# Reading an antibody interface with a Brevundimonas SPOR domain

The target is a SPOR domain-containing protein from Brevundimonas: PAREPARTAARAPAGRWAVQVGAFRDEKVANDWLTELNRRFRTQFAAAERNVQTAGDWYRSRFTGLTETGAKSACEALAERRVTCMVIGPD

The starting antibody Fv, numbered sequentially along each chain, is: VH: EVQLQQSGVELVRAGSSVKMSCKASGYTFTNSESNWVKQRPGQGLEWIGYNYPLNGNIAYNEKFKGKTTLTVDKSSSTAYMQLRSLTSEDSAVYFCARPNKNPTGMAIDYWGQGTTLTVSS VL: DIQMTQIPSSLSASLGDRVSISCRASQDVYILLNWYQQKPDGTIKLLIYFTRLLHSGVPSRFSGSGSGTDYSLTISNLEQEDIATYFCQQSESDPWTFGGGTKLEIK

Every structure and binding effect described here is computed, and none is measured.

## Light CDR2 and heavy CDR3

What happens when light CDR2 receives p.Arg52Tyr, replacing an arginine that forms a salt bridge with target Asp26 and lies against Val29? The mutation is predicted to stabilize the complex, and this design becomes the current lead. The tyrosine keeps the Val29 contact and hydrogen-bonds to target Asp32. A ring with a polar tip may suit these neighboring greasy and acidic helix residues.

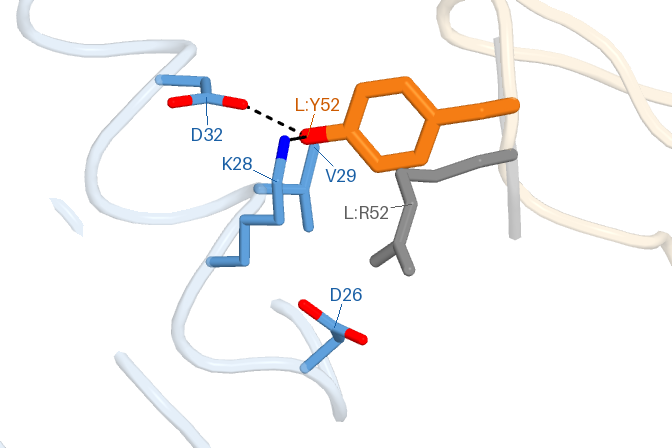
Light p.Arg52Tyr is shown near target Asp26, Val29 and Asp32, with the old side chain gray, the new one orange and target residues blue. Each close-up shows one of several predicted models, with close polar atoms joined by dashes; a bond that most other predictions lack is treated as absent in the text.

How does the current lead take heavy p.Glu33Asp, p.Asn102Tyr and p.Pro103Thr with light p.Phe50Leu? Heavy Glu33 pairs with target Arg82, heavy Asn102 has no lasting partner, heavy Pro103 touches target Phe24, and light Phe50 covers target Phe24, Val29 and Trp33. The set is predicted to destabilize the complex severely. No reliable binding arrangement emerges, so the cause stays open.

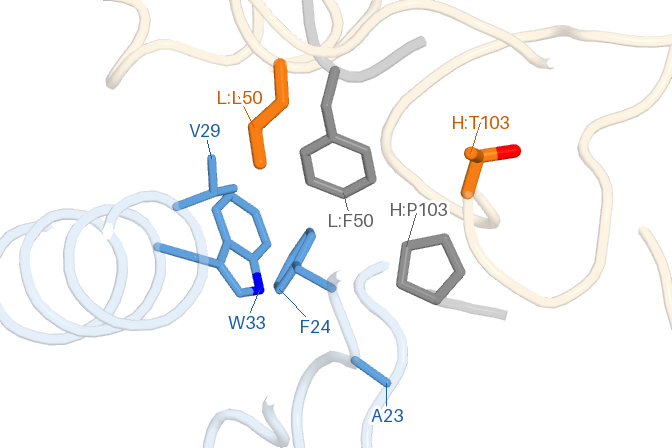
Light p.Phe50Leu and heavy p.Pro103Thr are shown with target Phe24, Val29 and Trp33.

What about heavy p.Pro103Met and p.Met106Gly with light p.Ile31Gly and p.Tyr52Arg? The old residues touch, in order, target Phe24, Val83, the Asp32 and Glu36 pair, and the Val29 and Asp32 pair. Strong destabilization is predicted, and the antibody cannot be placed with confidence. The two glycines may remove packing and loosen their loops.

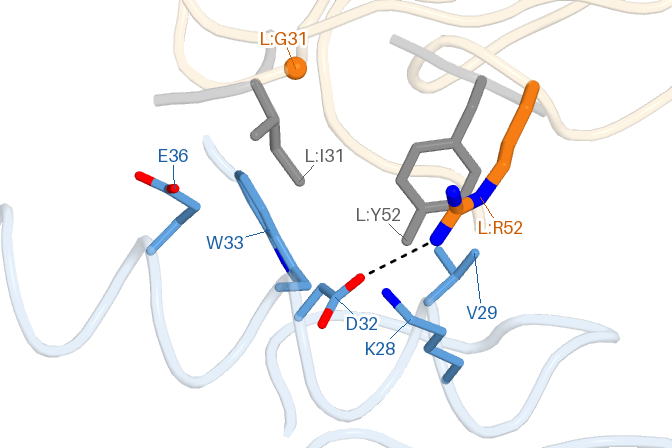
Light p.Tyr52Arg and p.Ile31Gly are shown with target Val29, Asp32 and Glu36.

Where do heavy p.Thr104Leu and p.Met106Tyr lead when joined by light p.Tyr30Trp and p.Leu53Asn? Heavy Thr104 makes a backbone hydrogen bond to target Thr84, and heavy Met106 touches Val83. Light Tyr30 rests on target Arg39 and Arg40, and light Leu53 on Asp26 and Val29. This design is predicted to be far less stable as a complex. Its position is too uncertain for contacts to explain why.

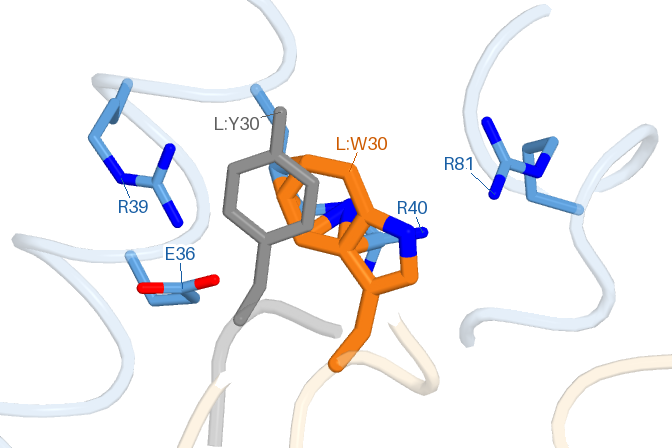
Light p.Tyr30Trp is shown beside target Glu36, Arg39 and Arg40.

What follows from heavy p.Pro103Met and p.Thr104Asp with light p.Ile31Asn and p.Tyr52Arg? The outgoing residues contact target Phe24, Thr84, Asp32 with Glu36, and Val29 with Asp32, respectively. Together they are predicted to destabilize the complex greatly. Heavy Met103 finds no steady partner, heavy Asp104 merely rests on target Thr84, and light Asn31 grazes Glu36. A salt bridge from light Arg52 to target Asp32 apparently cannot repay those losses.

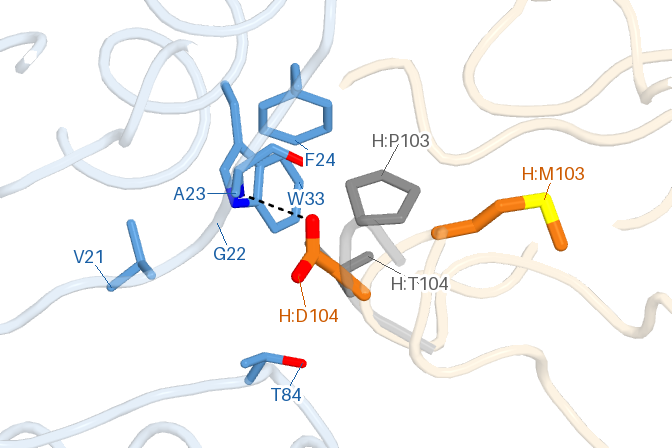
Heavy p.Thr104Asp and p.Pro103Met are shown with target Phe24, Trp33 and Thr84.

## Light CDR1 and the surroundings of target Arg82

How do heavy p.Asn35Ile and light p.Asp28Tyr, p.Leu32Val and p.Tyr52Leu fare? Heavy Asn35 brushes target Arg82. Light Asp28 pairs with target Arg39, light Leu32 packs against Trp33, and light Tyr52 meets Val29 and Asp32. The prediction is a large loss of stability. The Arg39 salt bridge and Asp32 hydrogen bond vanish, and the shorter light Val32 hardly reaches target Trp33, all of which probably loosens the hold on the helix.

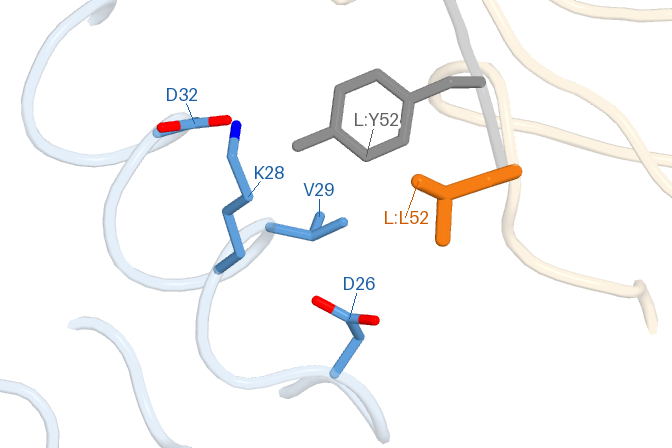
Light p.Tyr52Leu is shown with target Asp26, Val29 and Asp32.

Heavy Tyr50, in CDR2, lies against target Arg82, so what does p.Tyr50Asp do alone? It is predicted to destabilize the complex. The aspartate forms a salt bridge with that arginine, but heavy Glu33 loses its own. The design seems to swap one ion pair for another while giving up a ring that supports the arginine's side chain.

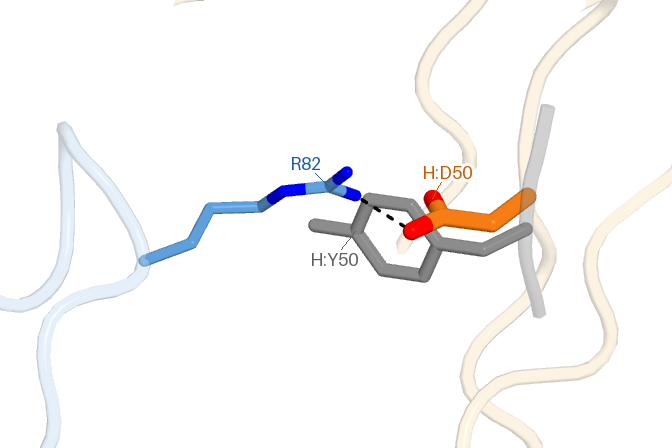
Heavy p.Tyr50Asp is shown next to target Arg82.

What if the light chain takes p.Tyr30Lys, p.Ile31His, p.Leu32Val and p.Tyr52Trp? The original four line the target helix, covering Val29, Asp32, Trp33, Glu36, Arg39 and Arg40. Predicted stability falls steeply. The antibody shifts, light Lys30 lands on target Met86, and the other three new residues keep no steady contact. Changing so much of this face likely spoils its fit.

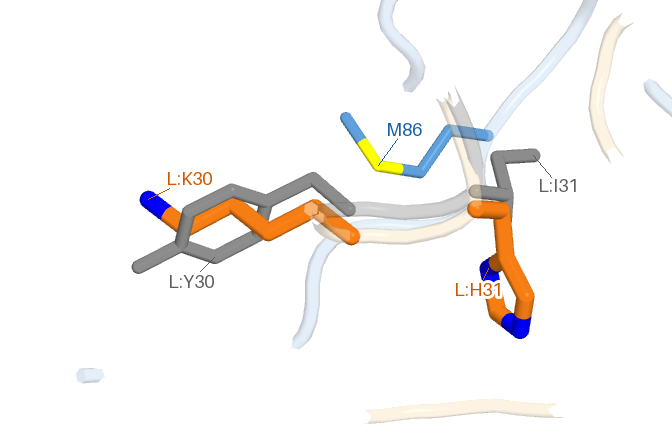
Light p.Tyr30Lys and p.Ile31His are shown with target Met86, the old binder overlaid on the new pose.

What comes of an all-aromatic light set, p.Tyr30Trp, p.Ile31Tyr, p.Tyr52Phe and p.Trp96Tyr? The first three old residues touch the target helix between Val29 and Arg40, while light Trp96 flanks target Arg82. This combination is predicted to destabilize the complex sharply, leaving no trustworthy pose. Crowding in light CDR1 is one possibility, though no mutation can be singled out.

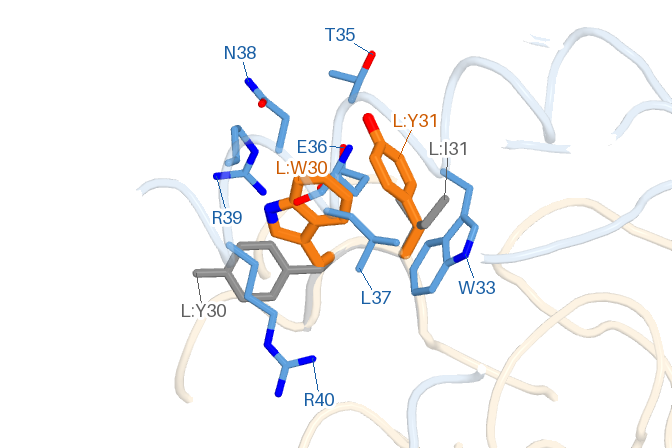
Light p.Tyr30Trp and p.Ile31Tyr are overlaid on the earlier design's pose near target Trp33, Glu36, Arg39 and Arg40.

How does the interface respond to heavy p.Met106Gln with light p.Ile31Asp, p.Phe50Val and p.Glu92Lys? Heavy Met106 touches target Val83, light Ile31 meets Asp32 and Glu36, light Phe50 covers Phe24, Val29 and Trp33, and light Glu92 bridges Arg40 and Arg81. A less stable complex is predicted. In a shifted pose, light Lys92 pairs with target Glu36 but sits near the like-charged Arg40, and light Val50 retains only target Phe24. These costs may outweigh a hydrogen bond from heavy Gln106 to the target Arg82 backbone.

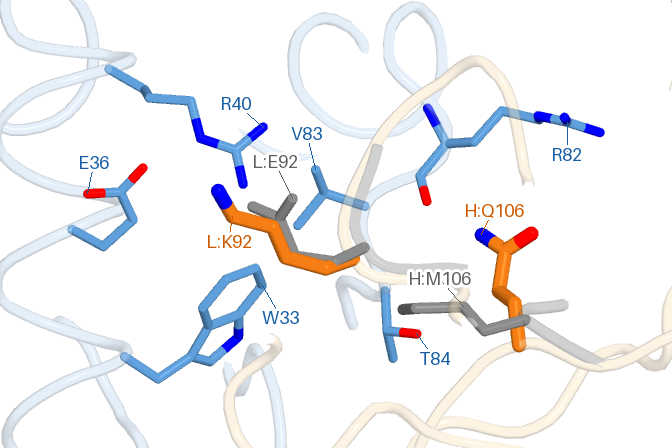
Light p.Glu92Lys and heavy p.Met106Gln are shown with target Glu36, Arg40 and Arg82, the old binder overlaid on the new pose.

What results from heavy p.Tyr50Leu and p.Met106Trp with light p.Tyr30Lys and p.Asp94Gln? Heavy Tyr50 and light Asp94 both engage target Arg82, heavy Met106 touches Val83, and light Tyr30 rests on Arg39 and Arg40. The design is predicted to destabilize the complex badly, and its placement is unresolved. Removing both a ring and a charge from around target Arg82 could contribute.

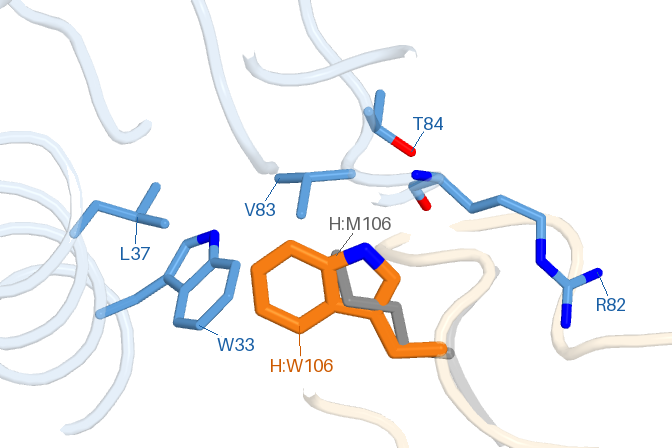
Heavy p.Met106Trp is overlaid on the earlier design's pose near target Trp33, Arg82 and Val83.

## The two CDR3 loops

What do heavy p.Asn57Lys, p.Gly105Leu and p.Met106Pro do alongside light p.Glu92Asp? Heavy Asn57 and Gly105 have no steady partners, heavy Met106 touches target Val83, and light Glu92 bridges target Arg40 and Arg81. The four are predicted to stabilize the complex and carry forward into the current lead. Heavy Leu105 now packs against target Phe24, and light Asp92 keeps both salt bridges. Added hydrophobic burial may compensate for lost contacts with target Val83 and Arg82, but the credit belongs to the set.

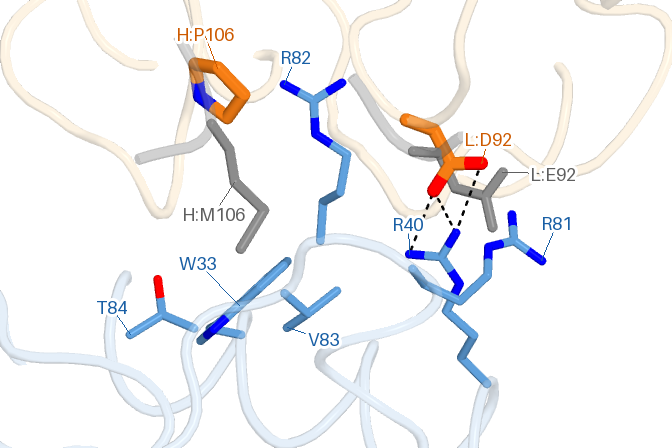
Light p.Glu92Asp and heavy p.Met106Pro are shown with target Arg40, Arg81 and Val83.

What about adding heavy p.Lys101Arg, p.Thr104Pro and p.Pro106Gln with light p.Ile31Lys? Heavy Lys101 and Pro106 lack steady contacts. Heavy Thr104 now touches target Phe24 and Trp33 and hydrogen-bonds to Thr84, while light Ile31 rests on target Glu36. Predicted stability rises, making this design the current lead. Heavy Pro104 keeps the aromatic contacts, light Lys31 forms a salt bridge with target Glu36, and heavy Glu33 and Tyr50 regain target Arg82. Charge matching and a stiffer loop tip are plausible contributors.

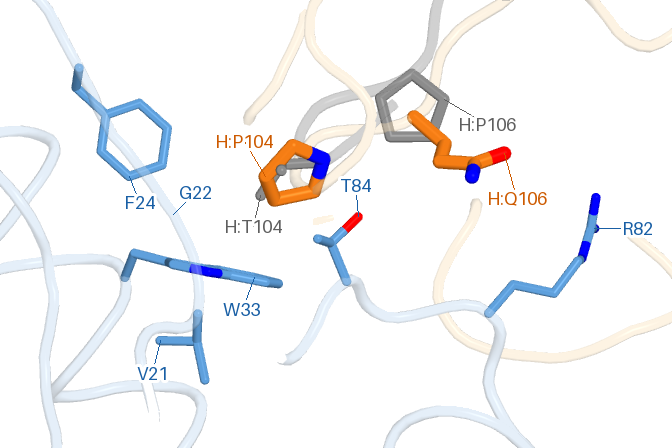
Heavy p.Thr104Pro and p.Pro106Gln are shown with target Phe24, Trp33, Arg82 and Thr84.

Light Ser93 hydrogen-bonds to target Arg81, so what is the effect of p.Ser93Asp? Predicted stability is essentially unchanged, and the current lead keeps serine. The aspartate makes a salt bridge with that arginine, but heavy Arg101 also approaches target Arg82, a like charge. The two effects may cancel.

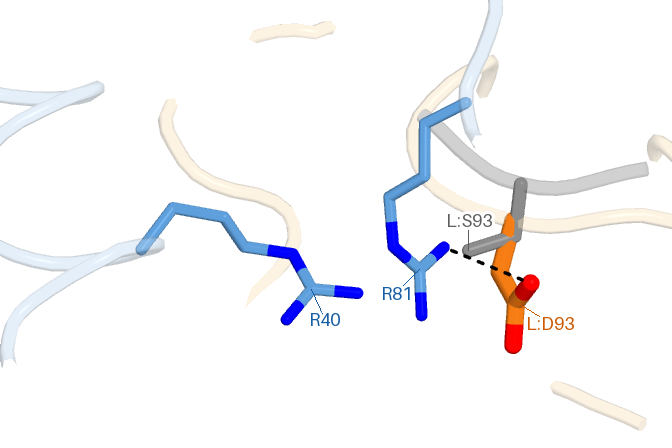
Light p.Ser93Asp is shown near target Arg40 and Arg81.

## Aromatic contacts and their neighbors

What happens when light p.Tyr30Glu puts an acid where a ring lies against target Arg39 and Arg40? This single mutation is predicted to destabilize the complex severely, with no dependable pose remaining. The arginines probably favor a flat surface to pack against, and the glutamate may also be repelled by target Glu36.

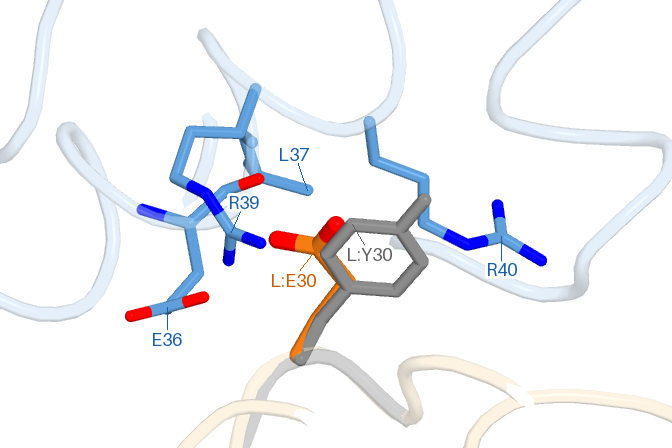
Light p.Tyr30Glu is overlaid on the earlier design's pose near target Glu36, Arg39 and Arg40.

How much does heavy p.Tyr50Phe matter, removing the hydroxyl from the ring beside target Arg82? It is predicted to leave stability about the same, so tyrosine stays. Phenylalanine keeps the contact. Taken with the aspartate result, this suggests that the ring does the work.

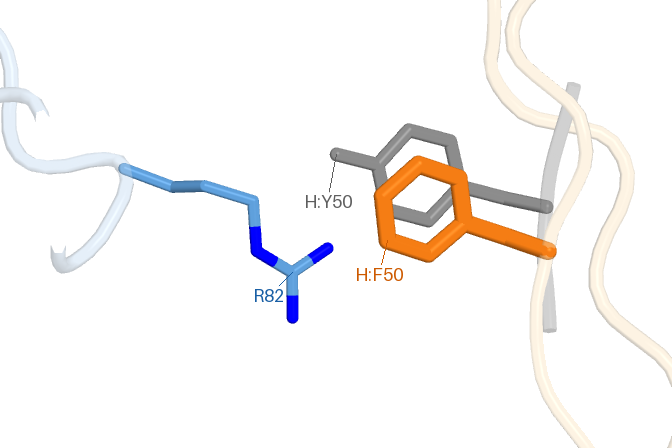
Heavy p.Tyr50Phe is shown against target Arg82.

What follows from heavy p.Leu105Phe with light p.Asp28Ser, p.Asp92Gly and p.Ser93Thr? Heavy Leu105 packs against target Phe24 and Trp33, while the three light residues engage target Arg39, Arg40 and Arg81, respectively. The set is predicted to destabilize the complex and is dropped. Heavy Phe105 additionally reaches target Val29, and light Gly92 and Thr93 hydrogen-bond to target Arg40. These gains likely fall short of replacing the salt bridges to target Arg39 and Arg40.

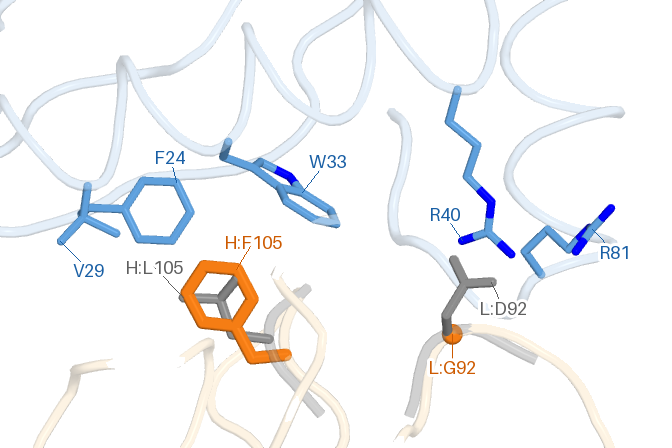
Heavy p.Leu105Phe and light p.Asp92Gly are shown with target Phe24, Val29, Trp33 and Arg40.

What does light p.Phe50Leu do by itself, replacing a ring that now spans target Val29, Asp32 and Trp33? A large destabilization is predicted. Leucine reaches only Trp33, and light Tyr52 loses its contact with target Val29. The broad ring seems to support its neighbor too, which fits the predicted losses in earlier designs carrying leucine or valine here.

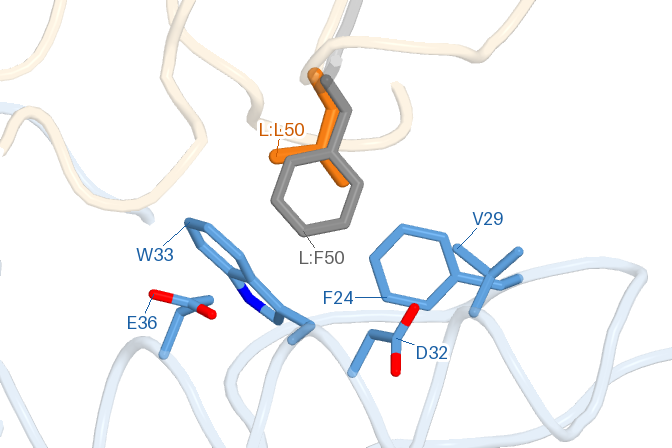
Light p.Phe50Leu is shown with target Val29, Asp32 and Trp33.

## The interface as a whole

The best design carries heavy p.Asn57Lys, p.Lys101Arg, p.Thr104Pro, p.Gly105Leu and p.Met106Gln, with light p.Ile31Lys, p.Arg52Tyr and p.Glu92Asp. Its complex is confidently modelled and predicted to be far more stable than the starting one.

Its sequence is: VH: EVQLQQSGVELVRAGSSVKMSCKASGYTFTNSESNWVKQRPGQGLEWIGYNYPLNGKIAYNEKFKGKTTLTVDKSSSTAYMQLRSLTSEDSAVYFCARPNRNPPLQAIDYWGQGTTLTVSS VL: DIQMTQIPSSLSASLGDRVSISCRASQDVYKLLNWYQQKPDGTIKLLIYFTYLLHSGVPSRFSGSGSGTDYSLTISNLEQEDIATYFCQQSDSDPWTFGGGTKLEIK

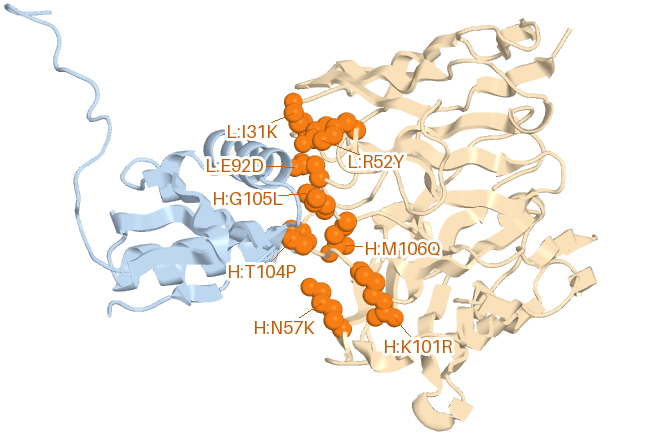
The whole final complex is shown with the target pale blue, the binder pale orange and side chains that differ from the start as orange spheres.

The predictions favor covering target Phe24, Val29 and Trp33 with nonpolar side chains. Light Phe50 has the clearest individual support, and light Tyr52 adds a hydrogen bond to target Asp32. Light Leu32 and heavy Pro104 and Leu105 complete the patch, although none was varied alone.

At the target's arginines, the predictions favor rings and acids together. Light Tyr30 packs against target Arg39 and Arg40, while light Asp28 and Asp92 supply opposite charges. Target Arg82 sits among heavy Glu33, light Asp94, light Trp96 and either tyrosine or phenylalanine at heavy 50. Target Glu36 pairs with light Lys31, and serine or aspartate at light 93 serves target Arg81.

The models argue against trading the rings at light 30 or heavy 50 for acids, shrinking light Phe50, or removing the light chain's acids together. A new salt bridge is not expected to help when it costs the packing around it.